An exposed β-strand edge poses a double chemical problem: its backbone needs hydrogen-bond partners in the proper register, while the aromatic and charged side chains around it each need suitable company. The target here, a ubiquitin-like domain-containing protein from Pteridaceae, offers such an edge to a 94-residue minibinder. All structures and binding outcomes below are computed, not measured.

Target: MAMYIRVKRKRTTYFVHCDPSDTVLNLKTKLSCLTETPPNNQRLILMDSYHVLDDGRTLAQQQVENNAILALTLRKRDGYWEDIDIDMYNGHNVFDVDSN

Starting binder: LRAKIKITKDGVRIEIENDDPNITKKKLIAAVKLKREQIREILEAVKLDKEALRMVLDIIEGAINELKNGGDDVKIVMDDKSKIPLPDRNIVLN

Structure prediction before any mutation:
């Protein structure tokens, strides 16, 4: 059953055609060409739950549904991840809240 | 704006991304609309399954809407597994 997701980073949206049975690693591999970033330097966050996606599990197992919005953050040169910095549109402000 | 289309007996892969850092948003939207029509013609000519074709076009339309609603850039990767009875092709649209 085909689906697509919207992966957002800064002001860019990546539209990715995928299957619920694809692993997150497979998804990151598809994104590698467009981001010029290897999968181990990519982090994907499901925006409706703020869940960080695990490479080894499928999209369906992590409840990524058709037309989902994911944030993409890249690993910085110092080894730390970028903060989420995306615009969801519709006037909503996204406030970063560190989880403890 | 560049589109790369790889067509094999086992499916079609489409990648669309902007290769012009100076393009205006208005020109980018127009370019994506043009690529949508060019891709439709190609996929119809290779007789891609109608449901798969609809999905491809819907994804591109979503990208157009993203740009209209405030996004600065879109990149698209599609990988459809429909069987295609024609010879393998690689097509680049610029």
């Amino acid at each position: 059953m085909a689906m697509y997701i919207r992966v957002k980073r800064k002001r860019t949206t990546y539209f990715v055609h995928c299957d619920p049975s694809d692993t997150v690693l497979n998804l990151k591999t598809k994104l590698s060409c467009l981001t010029e970033t290897p999968p181990n330097n990519q982090r994907l966050i499901l925006m409706d739950s703020y869940h960080v996606l695990d490479d080894g599990r499928t999209l369906a197992q992590q409840q990524v549904e058709n037309n989902a919005i994911l944030a993409l953050t890249l690993r910085k040169r110092d080894g730390y991840w970028e903060d989420i910095d995306i615009d969801m549109y519709n006037g909503h402000n996204v406030f970063d809240v560190d989880s403890n | 704006l560049r589109a790369k289309i790889k067509i094999t007996k086992d499916g079609v892969r489409i990648e669309i991304e902007n290769d012009d850092p100076n393009i205006t948003k208005k020109k980018l939207i127009a370019a994506v609309k043009l690529k949508r029509e060019q891709i439709r013609e190609i996929l119809e000519a290779v007789k891609l399954d109608k449901e798969a074709l609809r999905m491809v076009l819907d994804i591109i339309e979503g990208a157009i809407n993203e740009l209209k609603n405030g996004g600065d850039d879109v990149k698209i990767v599609m990988d459809d597994k429909s069987k295609i009875p024609l010879p393998d092709r690689n097509i680049v649209l610029n």

The binder's third strand pairs with the target's backbone from R11 to H17, and its second helix covers target Y4 and F15. This design begins as the current lead.

## Trial 1: L28V

Binder L28, in the first helix, has no lasting target contact. In silico, L28V should lower affinity. No reliable bound arrangement emerges. Contacts do not explain this, though valine may suit the helix less well.

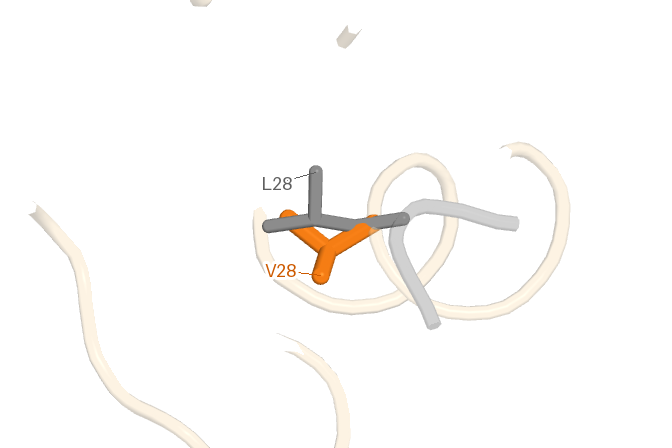
L28V overlaid on the earlier pose, with the old side chain gray, the new one orange and no target residue (blue elsewhere) near enough to draw. These views use one predicted model apiece and draw its polar contacts as dashes; some don't hold up in repeat predictions, and the text doesn't count them.

## Trial 2: V77L

Binder V77, in the third strand, pairs its backbone with target F15 and H17 and touches V16 and L34. V77L probably leaves the binder holding more tightly, as modelled, and is carried forward. Leucine keeps the pairing and rests against target K30 and L34, suggesting that extra length helps it reach the target's helix.

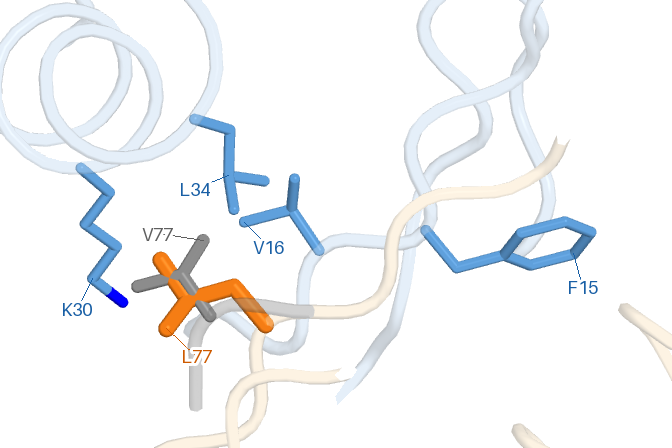
V77L with target F15, V16, K30 and L34.

## Trial 3: E66M+G70T

Binder E66, in the second helix, forms salt bridges with target R6 and K8 and a hydrogen bond with T13. The backbone of binder loop residue G70 bonds to target R11. In the current lead, E66M+G70T seems highly unfavorable to predicted binding. The complex becomes uncertain. Methionine cannot pair charges and threonine may strain the loop, so either could be responsible.

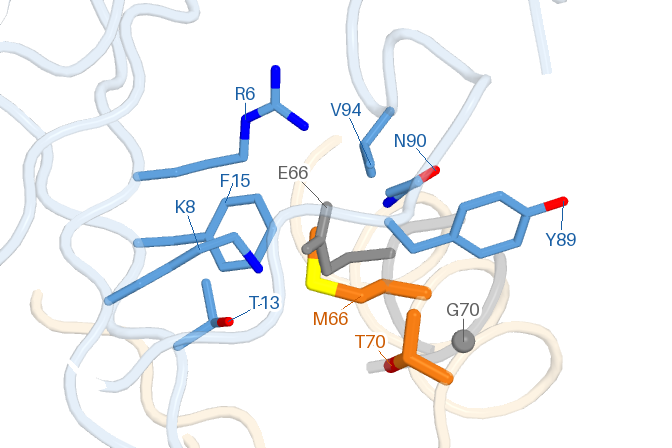
E66M+G70T with target residues including R6, K8, T13 and F15.

## Trial 4: D72L

Binder D72, in the loop before the third strand, holds target R11 through a backbone hydrogen bond and a salt bridge. Relative to the current lead, D72L is predicted to make a far poorer binder. It finds no dependable placement, plausibly because leucine cannot complement arginine's charge.

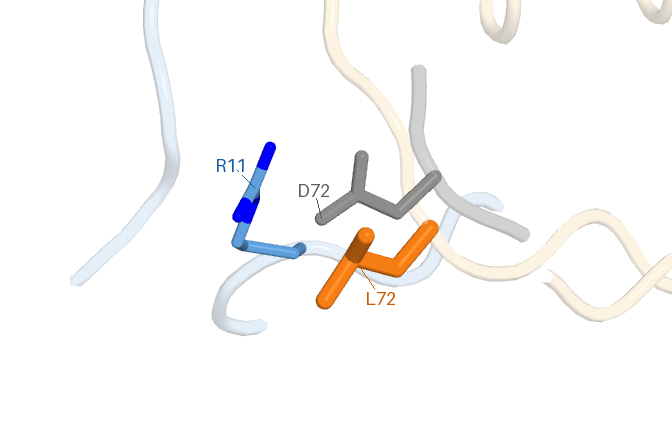
D72L with target R11.

## Trial 5: A63E+L77V

Binder A63, in the second helix, sits against target F15, while binder L77 touches target K30 and L34. In silico, A63E+L77V should lower affinity sharply. No convincing complex forms. Since the starting design docks with valine, the likelier culprit is a large, charged glutamate pressed against the aromatic ring.

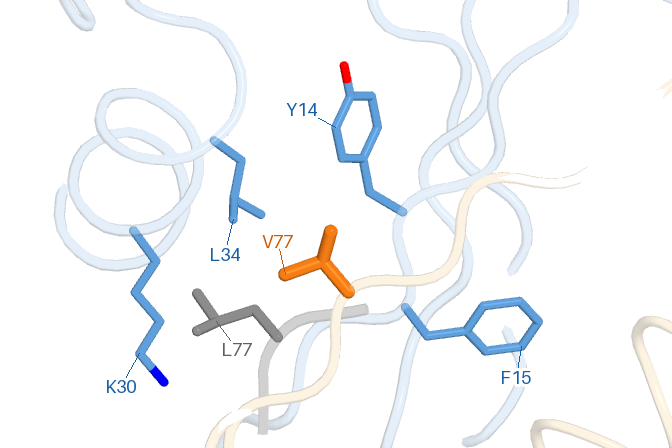
L77V with target Y14, F15, K30 and L34.

## Trial 6: D72G

This substitution removes the binder side chain that pairs with target R11. D72G probably leaves the modelled binder holding far less tightly. Its position on the target is unresolved. Leucine and glycine differ greatly yet fare alike, pointing to the missing carboxylate.

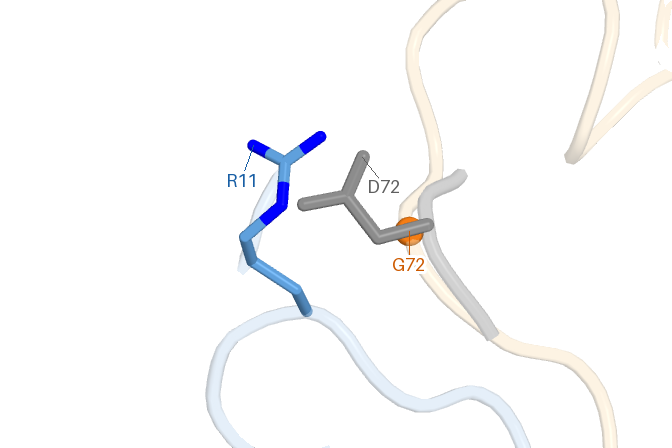
D72G with target R11.

## Trial 7: I59L+L77D

Binder I59, in the second helix, lies against target Y4, F15 and H17, and binder L77 meets the target's helix. Placed in the current lead, I59L+L77D seems very unfavorable to computed binding. No trustworthy pose results. Burying a charge beside target L34 may be costly, although the reshaped side chain at binder position 59 could contribute.

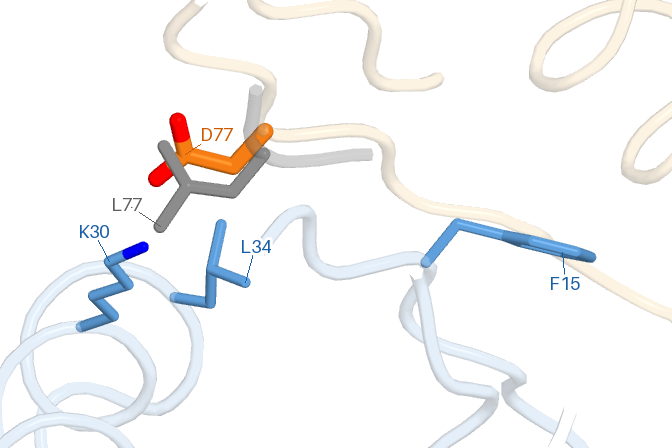
L77D with target F15, K30 and L34.

## Trial 8: K25H+L77E

Binder K25, in the first helix, grazes target D96, while binder L77 covers target K30 and L34. Relative to the current lead, K25H+L77E gives a much poorer predicted binder. Docking is uncertain. The nearby target lysine apparently does not make an acid welcome, though K25H is not tested alone.

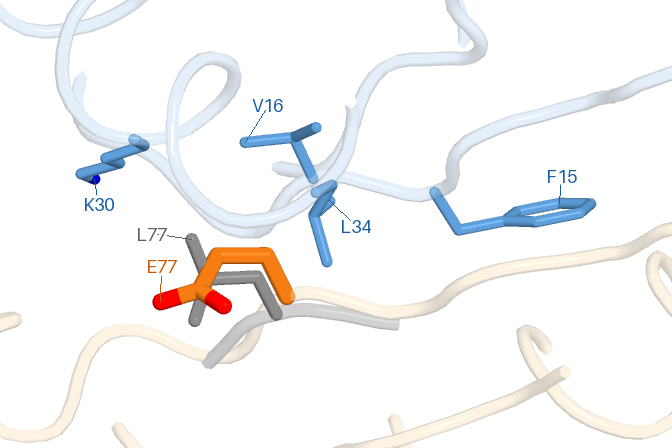
L77E with target F15, V16, K30 and L34.

## Trial 9: E66N+L77D

Binder E66 pairs with target R6 and K8, and binder L77 leans on the target's helix. In silico, E66N+L77D should greatly lower affinity. No credible bound structure remains. Losing both salt bridges and nonpolar packing could explain this, but their shares cannot be separated.

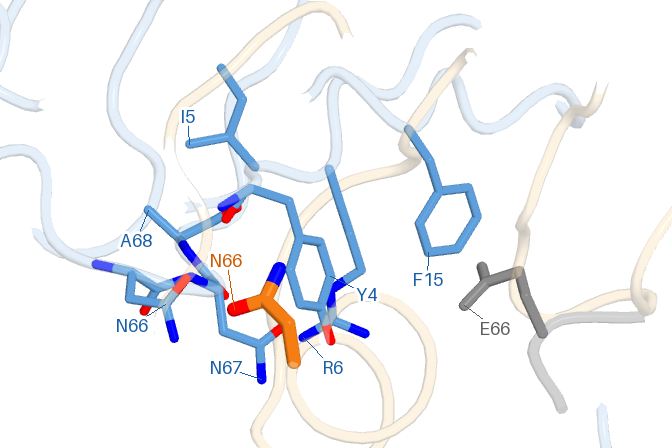
E66N overlaid on the earlier pose, with target residues including Y4, R6 and F15.

## Trial 10: N69Q

Binder N69, in the second helix, brushes target Y89. N69Q probably leaves modelled binding about as tight, and is not carried forward. Glutamine makes the same glancing contact, so amide length seems unimportant here. The backbone bond between binder D72 and target R11 disappears without evident cost.

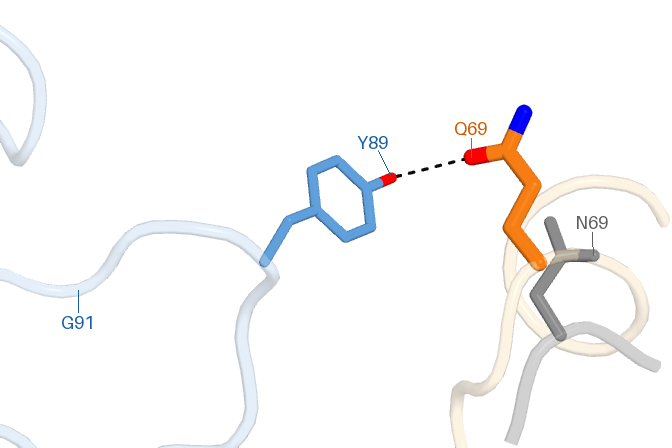
N69Q with target Y89 and G91.

## Trial 11: D80P

Binder D80, in the loop after the third strand, only skims target H17. In the current lead, D80P seems highly favorable to predicted binding, and it is kept. Proline touches just as lightly, but neighboring binder D79 gains a hydrogen bond to target H17 and a salt bridge with K30. Proline's restricted backbone may hold that aspartate in position.

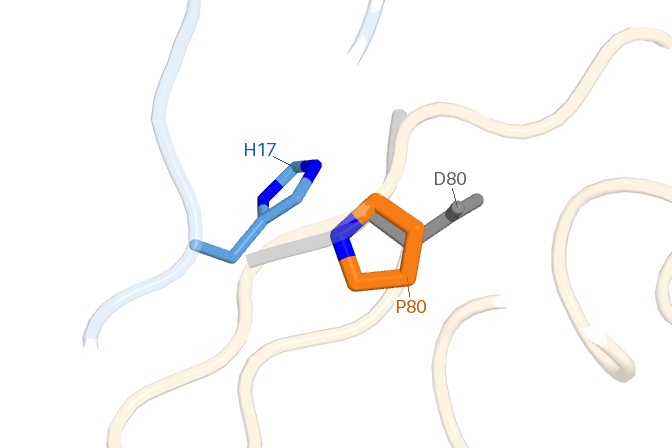
D80P with target H17.

## Trial 12: P80A

Binder P80 has only marginal contact with target H17. Relative to the current lead, P80A is expected to make a far poorer binder. Alanine has no steady contact, binder D79 loses both new interactions, and binder M78 leaves target H17. This supports the idea that proline shapes the loop.

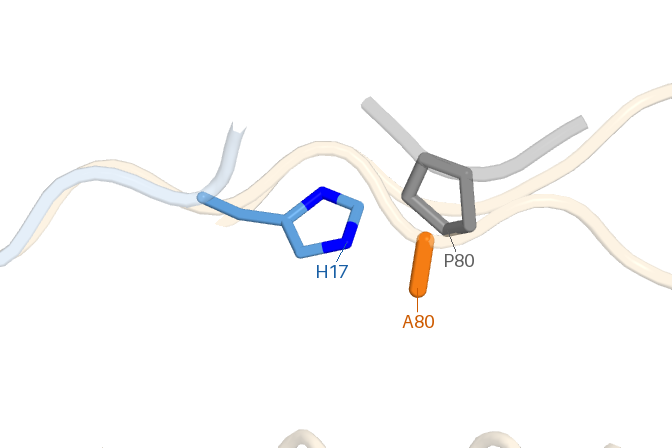
P80A with target H17.

## Trial 13: D79Y

Binder D79 hydrogen-bonds to target H17 and pairs its charge with K30. In silico, D79Y should lower affinity substantially. Tyrosine lies against target K30 and keeps only the backbone bond to H17. Packing appears to be a poor replacement for the carboxylate's interactions, even with a new contact between binder E15 and target L34.

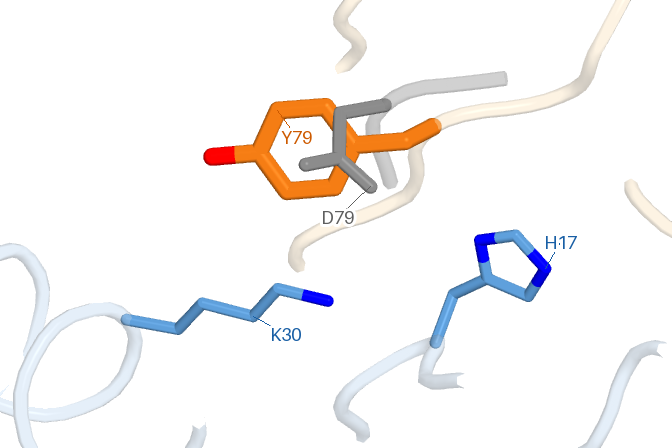
D79Y with target H17 and K30.

## Trial 14: D58E+G71A

Neither binder D58, in the second helix, nor G71, in the following loop, steadily touches the target. D58E+G71A probably tightens modelled binding, and both substitutions are kept. Binder E58 and M55 now meet target Y4, and binder A71 meets Y89, while binder N69 and K75 release target Y89 and T12, respectively. Better coverage of the tyrosines may explain the gain, but neither substitution can be credited alone.

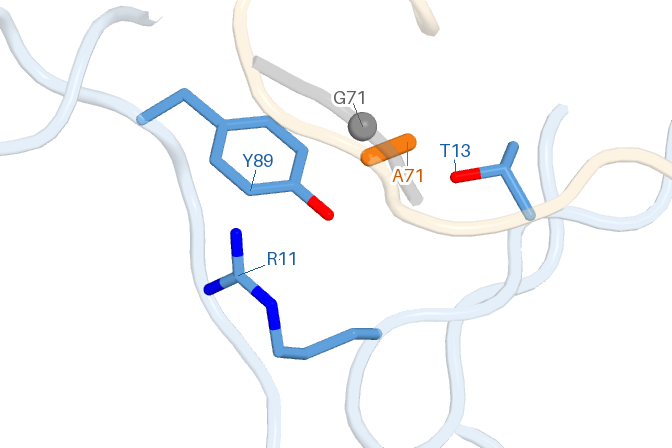
G71A with target R11, T13 and Y89.

## Trial 15: K47G+D79E

Binder loop residue K47 has no regular target contact, whereas binder D79 engages target H17 and K30. In the current lead, K47G+D79E seems strongly unfavorable to computed binding. Glycine adds no contact, and glutamate keeps the salt bridge but bonds to target H17 through its backbone instead. The longer acid may fit poorly, or glycine may loosen the fold.

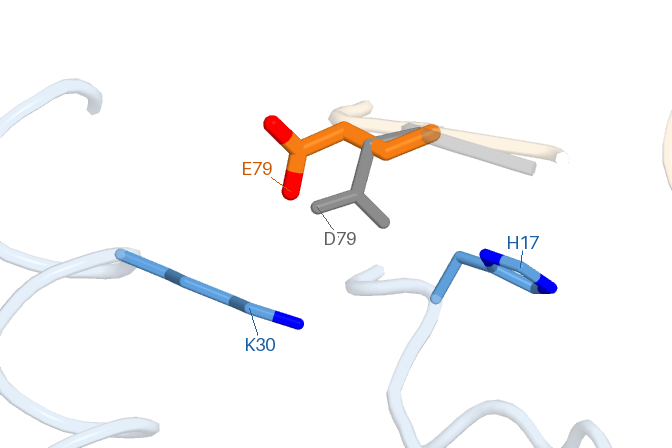
D79E with target H17 and K30.

## Trial 16: E15I+K27E

Binder E15, in the second strand, and K27, in the first helix, both lack persistent target contacts. Relative to the current lead, E15I+K27E makes a better predicted binder and is carried forward. Isoleucine just reaches target L34, and the new glutamate stays unengaged. Such sparse contacts do not explain the gain.

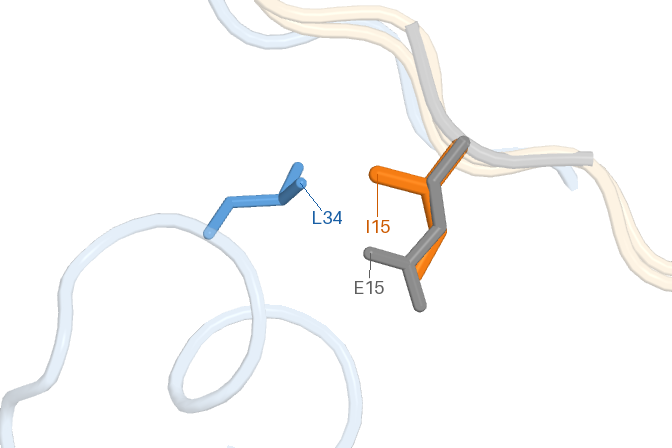
E15I with target L34.

## Trial 17: I59W

Binder I59 nestles among target Y4, F15 and H17. In silico, I59W should lower affinity severely. Tryptophan additionally touches target M3 and V16, but binder M55 and E58 lose target Y4. The bulky ring may wedge the helix away, so more contacts need not mean a better fit.

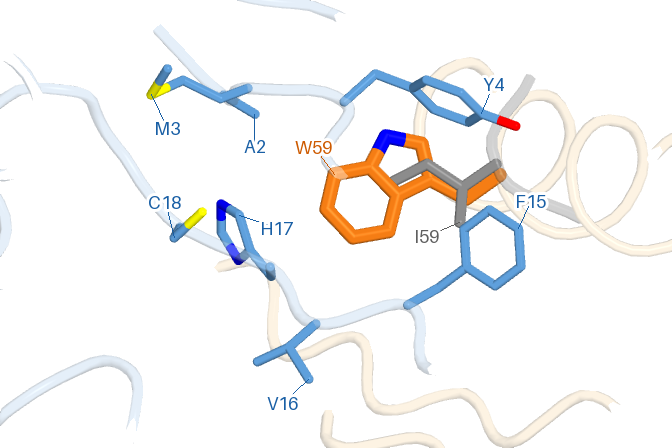
I59W with target residues including M3, Y4, F15, V16 and H17.

## The resulting design

The best design overall carries E15I+K27E+D58E+G71A+V77L+D80P. It is predicted to bind far better than the start, with a confidently modelled interface.

Final binder: LRAKIKITKDGVRIIIENDDPNITKKELIAAVKLKREQIREILEAVKLDKEALRMVLEIIEGAINELKNGADDVKILMDPKSKIPLPDRNIVLN

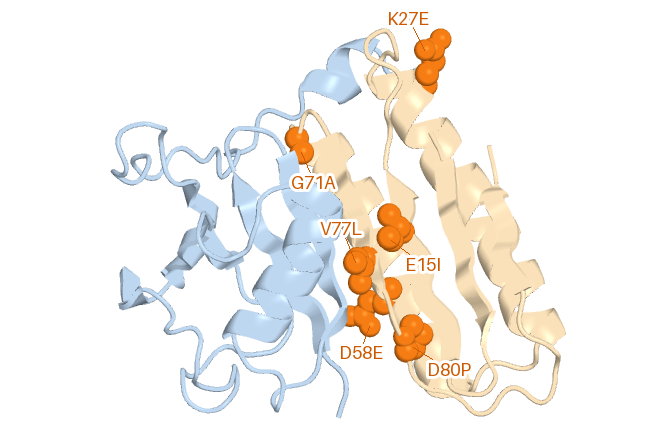
The final complex, with the target pale blue, the binder pale orange and side chains that differ from the start as orange spheres.

The predictions favor a binder whose residues 73 to 77 pair with the target's strand edge, flanked by acids: E66 for target R6 and K8, D72 for target R11, and D79 for target H17 and K30. They also favor proline at binder position 80, apparently to position that last aspartate.

For packing, they favor moderately sized nonpolar side chains: binder I59, A63, V74 and I76 around target F15, and binder L77 against the target's helix. Binder E58 with A71, and I15 with E27, are supported only as pairs.

They disfavor removing the acid at binder position 72 or 79, tryptophan at 59, alanine at 80 and valine at 28. Combined substitutions also argue, less firmly, against acids at 63 or 77, a neutral residue at 66 and a longer acid at 79.